# A nanobody against a VOC domain-containing protein from Bacillales

The starting design was a nanobody (VHH) modelled against a VOC domain-containing protein from Bacillales, where it lay across a helix and several neighbouring loops. All structures and binding outcomes described here were computational estimates, and none was measured.

Target sequence: MKDKLLRVGTIYIPVTNIELSSEWYVNKLGSELSYKDEDKAILNFANQSFFLVKSQINQSLNFYDFCGEERFSLTFEVNGLNALESIHNDFIKKEIKVGEIENRGHTGKNFVFYDLDGNKFDIWSELSPIFKEKYLISQ

Starting nanobody: QLQLVESGGGLVQAGGSLRLSCTASGSTSQMGWFRQGPGKEREFVAFINPKGDITYYVDSVKGRFTISRDNAKNTLYLQMNSLKSEDTAVYYCAAIDMSTSSAELYWGKGTRVTVSS

The predicted pose of the binder on its target:
Amino acid sequence: MKDKLLRVGTIYIPVTNIELSSEWYVNKLGSELSYKDEDKAILNFANQSFFLVKSQINQSLNFYDFCGEERFSLTFEVNGLNALESIHNDFIKKEIKVGEIENRGHTGKNFVFYDLDGNKFDIWSELSPIFKEKYLISQ
Amino acid sequence: QLQLVESGGGLVQAGGSLRLSCTASGSTSQMGWFRQGPGKEREFVAFINPKGDITYYVDSVKGRFTISRDNAKNTLYLQMNSLKSEDTAVYYCAAIDMSTSSAELYWGKGTRVTVSS
Repeated sequence: MKDKLLRVGTIYIPVTNIELSSEWYVNKLGSELSYKDEDKAILNFANQSFFLVKSQINQSLNFYDFCGEERFSLTFEVNGLNALESIHNDFIKKEIKVGEIENRGHTGKNFVFYDLDGNKFDIWSELSPIFKEKYLISQ
Repeated sequence: QLQLVESGGGLVQAGGSLRLSCTASGSTSQMGWFRQGPGKEREFVAFINPKGDITYYVDSVKGRFTISRDNAKNTLYLQMNSLKSEDTAVYYCAAIDMSTSSAELYWGKGTRVTVSS
């Protein structure tokens, strides 16, 4: 049997204030905090481990595409348009900065949201085929 | 070195309002308000990002306090409504200096707010 990369184990998120950002992720996104010190925090949400790392200013997961537009690096999935709309409304009530729900020329709809440091994230109304298969089995 | 000067503190009756200001000597990144009540540790109150479109509040002040900034004037504000005796504290302006890469917080000297019953 051949050894290979099995999964993404942890995703790192640069933040300027560990205490404030870890509290925000717990309170706003329902993250589970498993570790924290002055330089880092480990959070679990969306079936994924995330590692907040204390960083210099002007750092983020975002990048600029060839047209100079700011892009996210991660898309979270939710199960259907009704779920997407419900989460969008919930984020507005929680005063999370969000974009409008958009049609991006593919199946489903999307919106973006931002953390305290401006890390940009995407949410999509559809489940990827592999995850959809796992999700249906676990129902 | 970034200098921060708060103003607008004073004595106010419960249920009243105050607006705090903080003027920075230079361009700032993230800014916020903290407070220290009698016999208590300094606690977070409110945060605002450089653009002013991302804010965050401690639960005890949600719906009563509003943080804002005017970048043209290098000034941070805290509008405090429906004040309670528990809001009595020295309020500190905090900011990150945009002229460096460091996320180090700089602090003002504070302005006293006293809420009488």

Residues are numbered sequentially along each chain, not by an antibody scheme. In the nanobody's framework, F44 rested on target L20, and F47 on target L20 and L116. Binder Y56 lay against target L20, E23, W24, K28 and L116 and formed a hydrogen bond to N27.

All three complementarity-determining regions (CDRs) took part. In CDR1, Q30 was hydrogen-bonded to target D117. In CDR2, D53 formed a salt bridge with target K97, while I54 sat against target K97 and L116. In CDR3, A103 met target T16, and S101 leaned on target Q56 and shared a backbone hydrogen bond with target I57. Binder K51 and K62 lay near like charges, target K97 and K28 respectively.

Each variant was compared with the baseline, meaning the best design up to that point.

## 1. D97E

The CDR3 mutation D97E scored far below the starting design. Binder D97 had only grazed target I57, yet with glutamate the nanobody could no longer be placed reliably on the target. The mutation kept the charge and added one methylene group, and so faint a contact did not explain the loss.

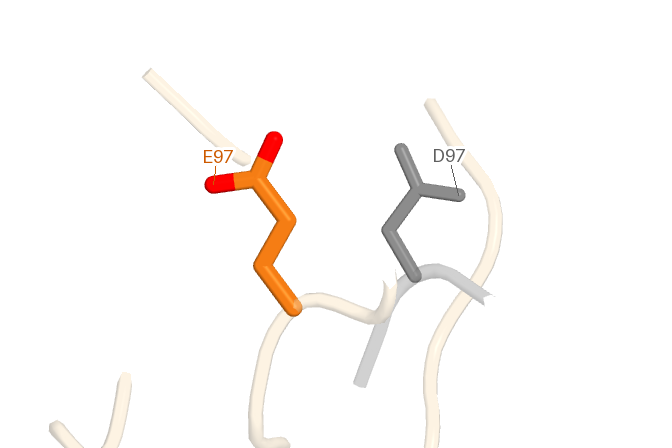
Close-up of D97E, with the old side chain gray and the new one orange; target residues, blue in other close-ups, are too distant to be drawn. Dashes in these pictures mark polar contacts in a single prediction; some don't hold up in repeat predictions, and the text doesn't count them.

## 2. I54G

In CDR2, I54G was predicted to impair binding severely. Isoleucine had rested against target K97 and L116, whereas the glycine variant had no dependable binding mode. Glycine removes the side chain and loosens the backbone, so the loss of a closely fitted nonpolar contact was a likely cause.

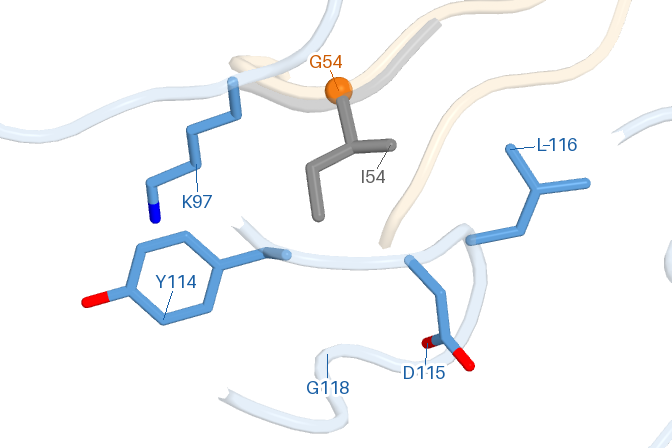
I54G laid onto the baseline pose, with target K97, Y114, D115, L116 and G118.

## 3. I54F

With I54F, the design was far inferior by the score. The contacts of isoleucine with target K97 and L116 gave way to an uncertain pose. Phenylalanine is also hydrophobic, but its ring is larger, flat and rigid, which suggested that this site was sensitive to shape as well as to nonpolar character.

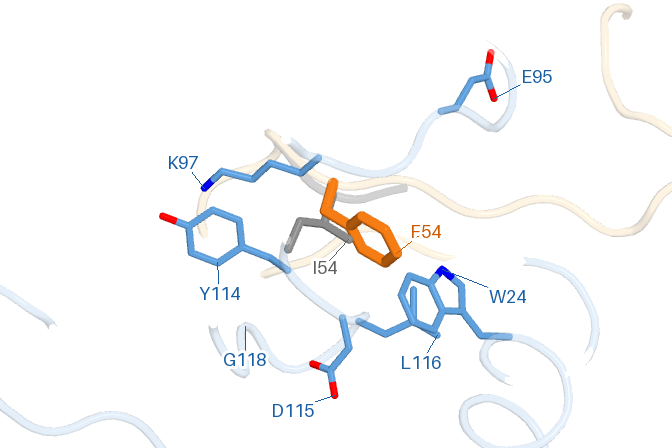
I54F laid onto the baseline pose, among target residues including W24, E95, K97 and L116.

## 4. Q30V

Q30V, in CDR1, scored far below the baseline. Glutamine had formed a hydrogen bond to target D117, and no convincing complex emerged with valine. A short hydrocarbon side chain has no donor to offer a carboxylate, so the missing amide probably mattered.

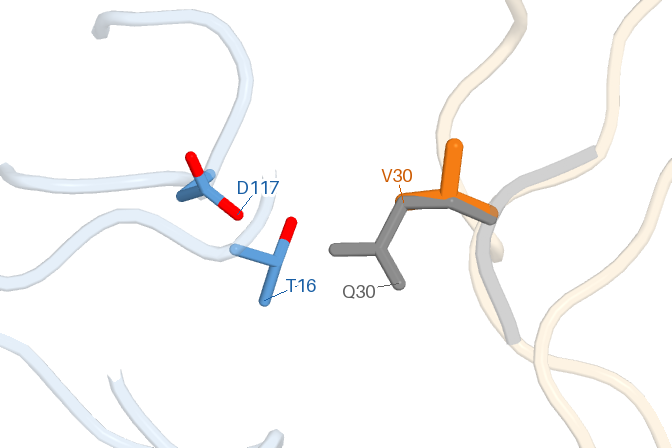
Q30V superimposed on the baseline pose, beside target T16 and D117.

## 5. T100Y

A large impairment of binding was predicted for T100Y in CDR3. Threonine had made only marginal contact with target I57, and the placement of the tyrosine variant was unresolved. The bulky ring may have disturbed the loop next to binder S101 and its backbone hydrogen bond, although the contacts did not establish this.

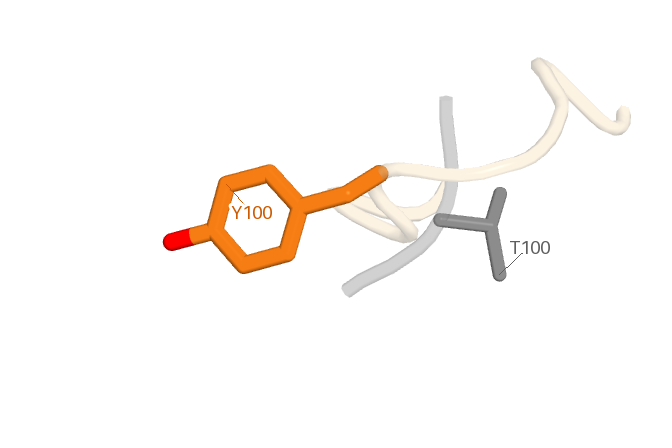
T100Y superimposed on the baseline pose, with no target residue near enough to be drawn.

## 6. Q30M

The Q30M variant was greatly inferior by the score. Where glutamine had bonded to target D117, methionine yielded no trustworthy pose. Methionine has roughly the reach of glutamine but lacks its amide. Taken with the valine result, this pointed to hydrogen bonding, more than length, as the requirement at binder position 30.

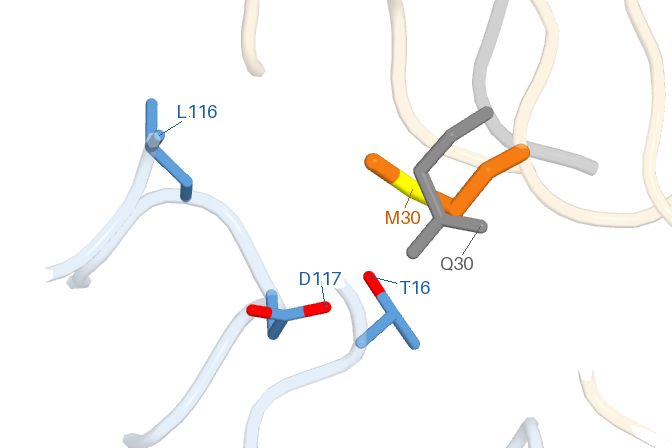
Close-up of Q30M with target T16, L116 and D117.

## 7. I54M

I54M scored far below the baseline. The variant had no well-defined position on the target, so nothing could be said to replace the packing on target K97 and L116. Methionine is close to isoleucine in volume, but unbranched and more flexible. The compact, branched shape of isoleucine therefore appeared to matter.

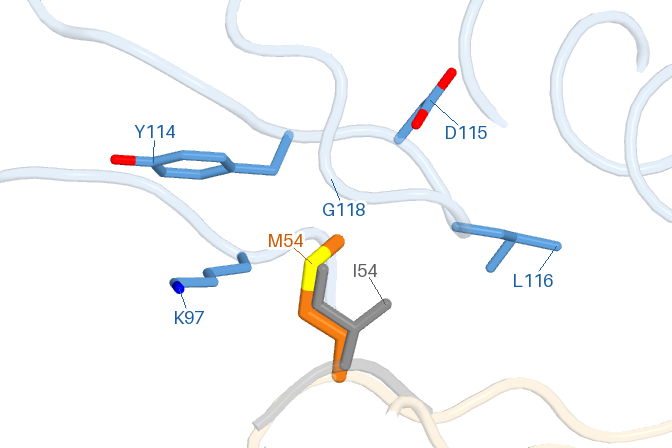
I54M laid onto the baseline pose, near target K97, Y114, D115, L116 and G118.

## 8. D53E

Lengthening the CDR2 acid through D53E was predicted to impair binding greatly. Aspartate had both packed against target K97 and formed a salt bridge with it, while glutamate left the complex poorly determined. Since the charge was unchanged, the position of the carboxylate may have been decisive. The starting design remained the baseline.

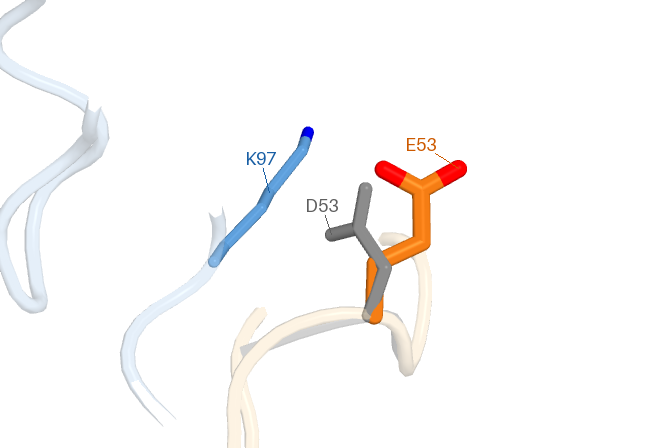
D53E laid onto the baseline pose, next to target K97.

## 9. L105F

L105F, near the end of CDR3, was superior by the score and became the baseline. Leucine had made no consistent contact with the target, and phenylalanine just brushed target N17. Elsewhere, binder F47 and Y56 ceased to pack against target L20. A faint new contact accompanied by lost packing gave no clear explanation for the gain.

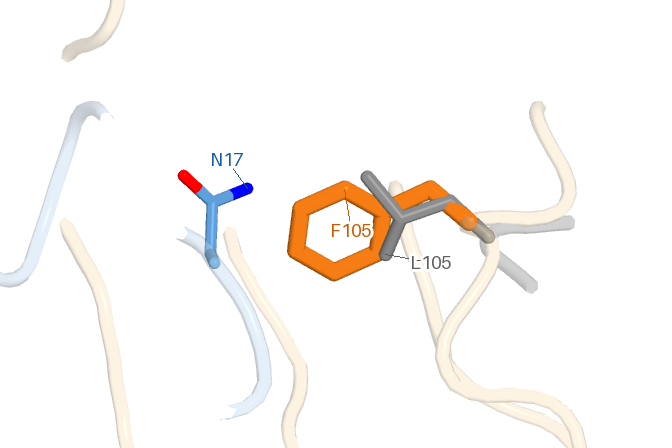
Close-up of L105F with target N17.

## 10. M98A

Added to L105F, the CDR3 mutation M98A was predicted to improve binding and was carried forward. Methionine and alanine each made only glancing contact with target I57, so the contacts did not distinguish them. Possibly the loop settled more easily without a long, flexible side chain that contributed little packing.

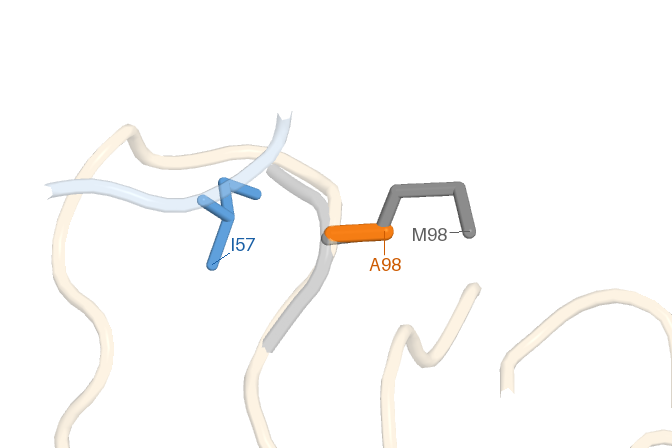
Close-up of M98A with target I57.

## 11. D97Y

D97Y scored below the M98A/L105F baseline and was not kept. Despite its size, tyrosine only skimmed target I57, as aspartate had. Both an acidic and an aromatic replacement had now scored below aspartate, suggesting that binder D97 might help to shape CDR3 itself.

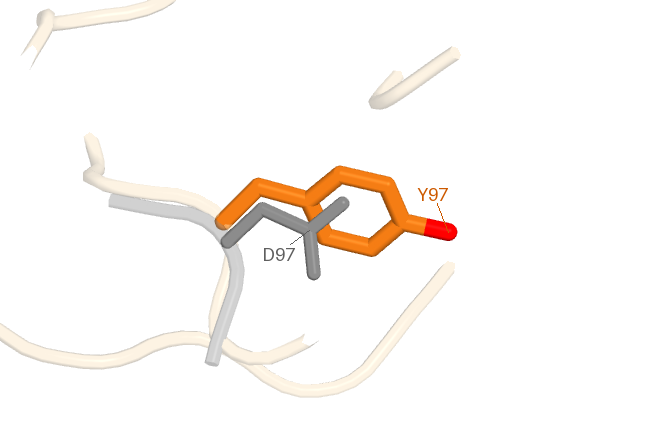
Close-up of D97Y, with no target residue near enough to be drawn.

## 12. A98L

The A98L variant was inferior by the score, and alanine stayed. Leucine made the same minimal contact with target I57, gaining no evident packing from its extra carbons. Alanine had thus outscored both methionine and leucine, consistent with a preference for a small residue at binder position 98.

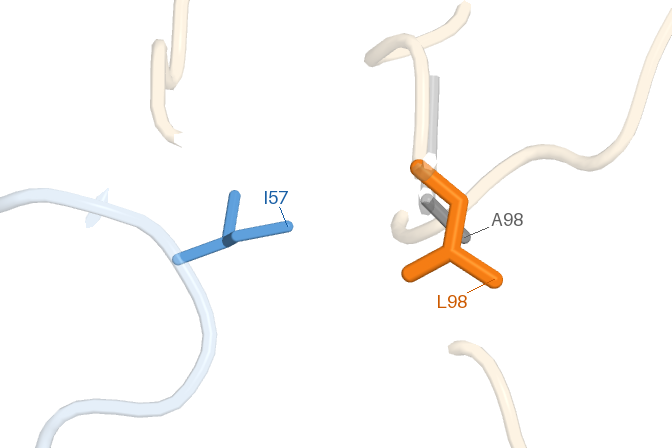
Close-up of A98L with target I57.

## 13. S29Y

In CDR1, S29Y scored above the baseline and was retained alongside M98A/L105F. Serine had scarcely reached target I57. Tyrosine lay against target I57 and N58 and formed a hydrogen bond to the backbone of N58. Its neighbour, binder Q30, also gained packing and a hydrogen bond with target T16.

Tyrosine combines a broad ring with a polar tip, which suits a loop presenting both nonpolar surface and accessible backbone groups. The gain plausibly came from these direct contacts together with the closer engagement of binder Q30.

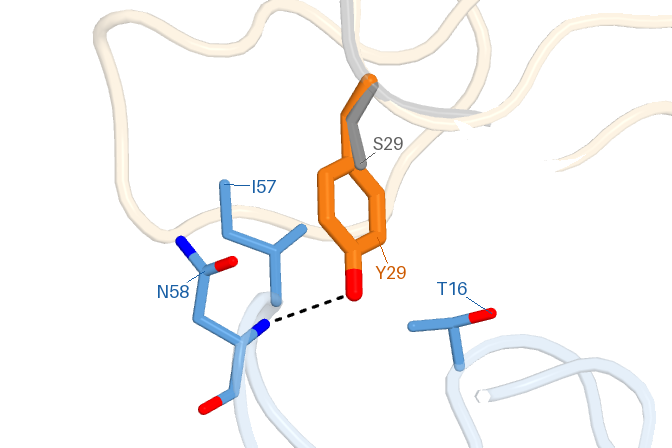
Close-up of S29Y with target T16, I57 and N58.

## 14. N49P

Binding was predicted to be severely impaired by N49P in CDR2, and the baseline stood. Asparagine had only lightly touched target L116, yet the proline variant found no reliable pose. Proline restricts the backbone and removes its amide hydrogen, so it may have distorted the loop carrying binder D53 and I54.

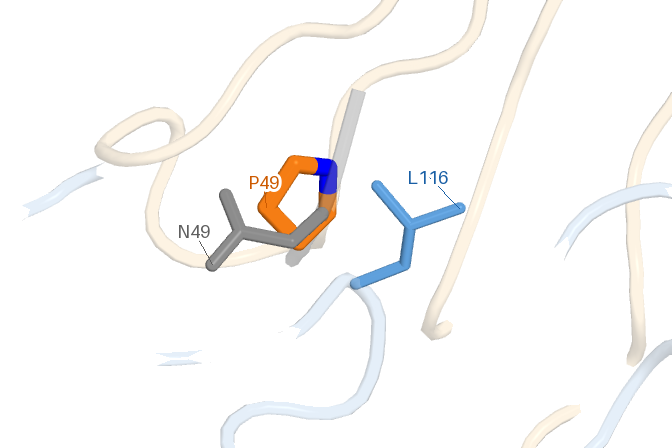
N49P superimposed on the baseline pose, beside target L116.

## 15. I54T

I54T was inferior by the score and was set aside. Threonine kept the contact with target L116 but lost that with target K97, and binder Y29 no longer packed against target N58. Threonine branches as isoleucine does, but is shorter and polar, so it probably reproduced only part of the fit. Its penalty was milder than those of the other replacements here, though they had been made on a different baseline.

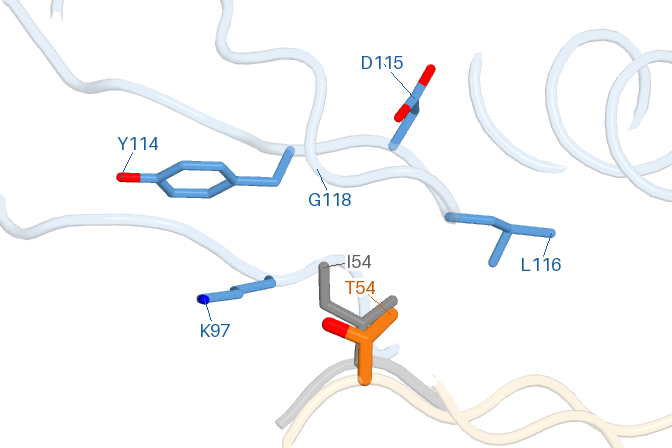
Close-up of I54T with target K97, Y114, D115, L116 and G118.

## 16. F105L

The reversion F105L scored about level with the baseline, which kept phenylalanine. Both side chains only brushed target N17. A salt bridge between binder E104 and target K54 disappeared at no evident cost. The earlier advantage of phenylalanine therefore seemed to depend on the surrounding sequence, and was not apparent once binder Y29 and A98 were present.

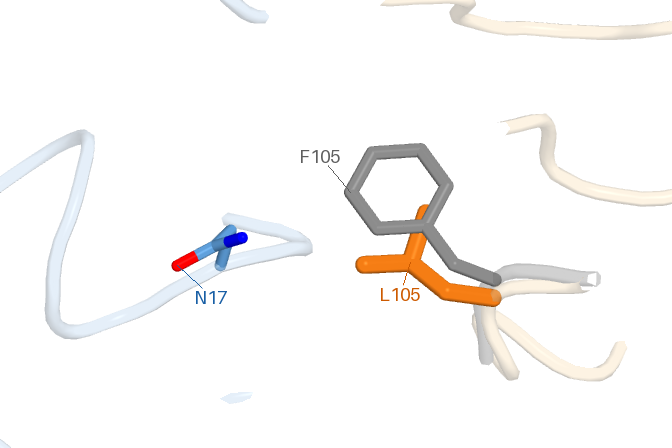
Close-up of F105L with target N17.

## The resulting design and the target's preferences

The best design carried S29Y/M98A/L105F. It scored far above the starting design, and its interface was predicted with confidence.

Final sequence: QLQLVESGGGLVQAGGSLRLSCTASGSTYQMGWFRQGPGKEREFVAFINPKGDITYYVDSVKGRFTISRDNAKNTLYLQMNSLKSEDTAVYYCAAIDASTSSAEFYWGKGTRVTVSS

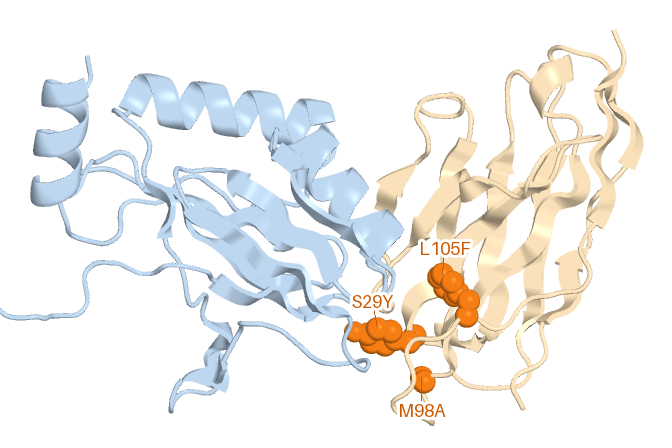
The whole final complex, with the target pale blue, the binder pale orange and the side chains of S29Y/M98A/L105F as orange spheres.

The predictions favored a precise fit around target K97 and L116, with a short acid at binder position 53 for the salt bridge and isoleucine at 54 to pack on both residues. In CDR1 they favored glutamine at 30, bonding to target T16 and D117, and tyrosine at 29, reaching target I57 and N58.

Much of the remaining interface came from binder residues that were never varied. The aromatic F44, F47 and Y56 covered the target helix and L116, while the small S101 and A103 met target loops, S101 through its backbone as well. Binder E104 paired with target K54, although that bridge appeared dispensable. At the fringe of the interface, the predictions favored aspartate at binder position 97 and alanine at 98, and ultimately accepted either phenylalanine or leucine at 105.

They disfavored nonpolar replacements at binder position 30, a longer acid at 53, every tested change of size or shape at 54, proline at 49, and the larger side chains tried at 97, 98 and 100. Neither a conservative substitution nor a position with little target contact guaranteed a harmless mutation. The most readily explained predicted gain came from extending a small side chain onto a nearby target loop while preserving the established contacts.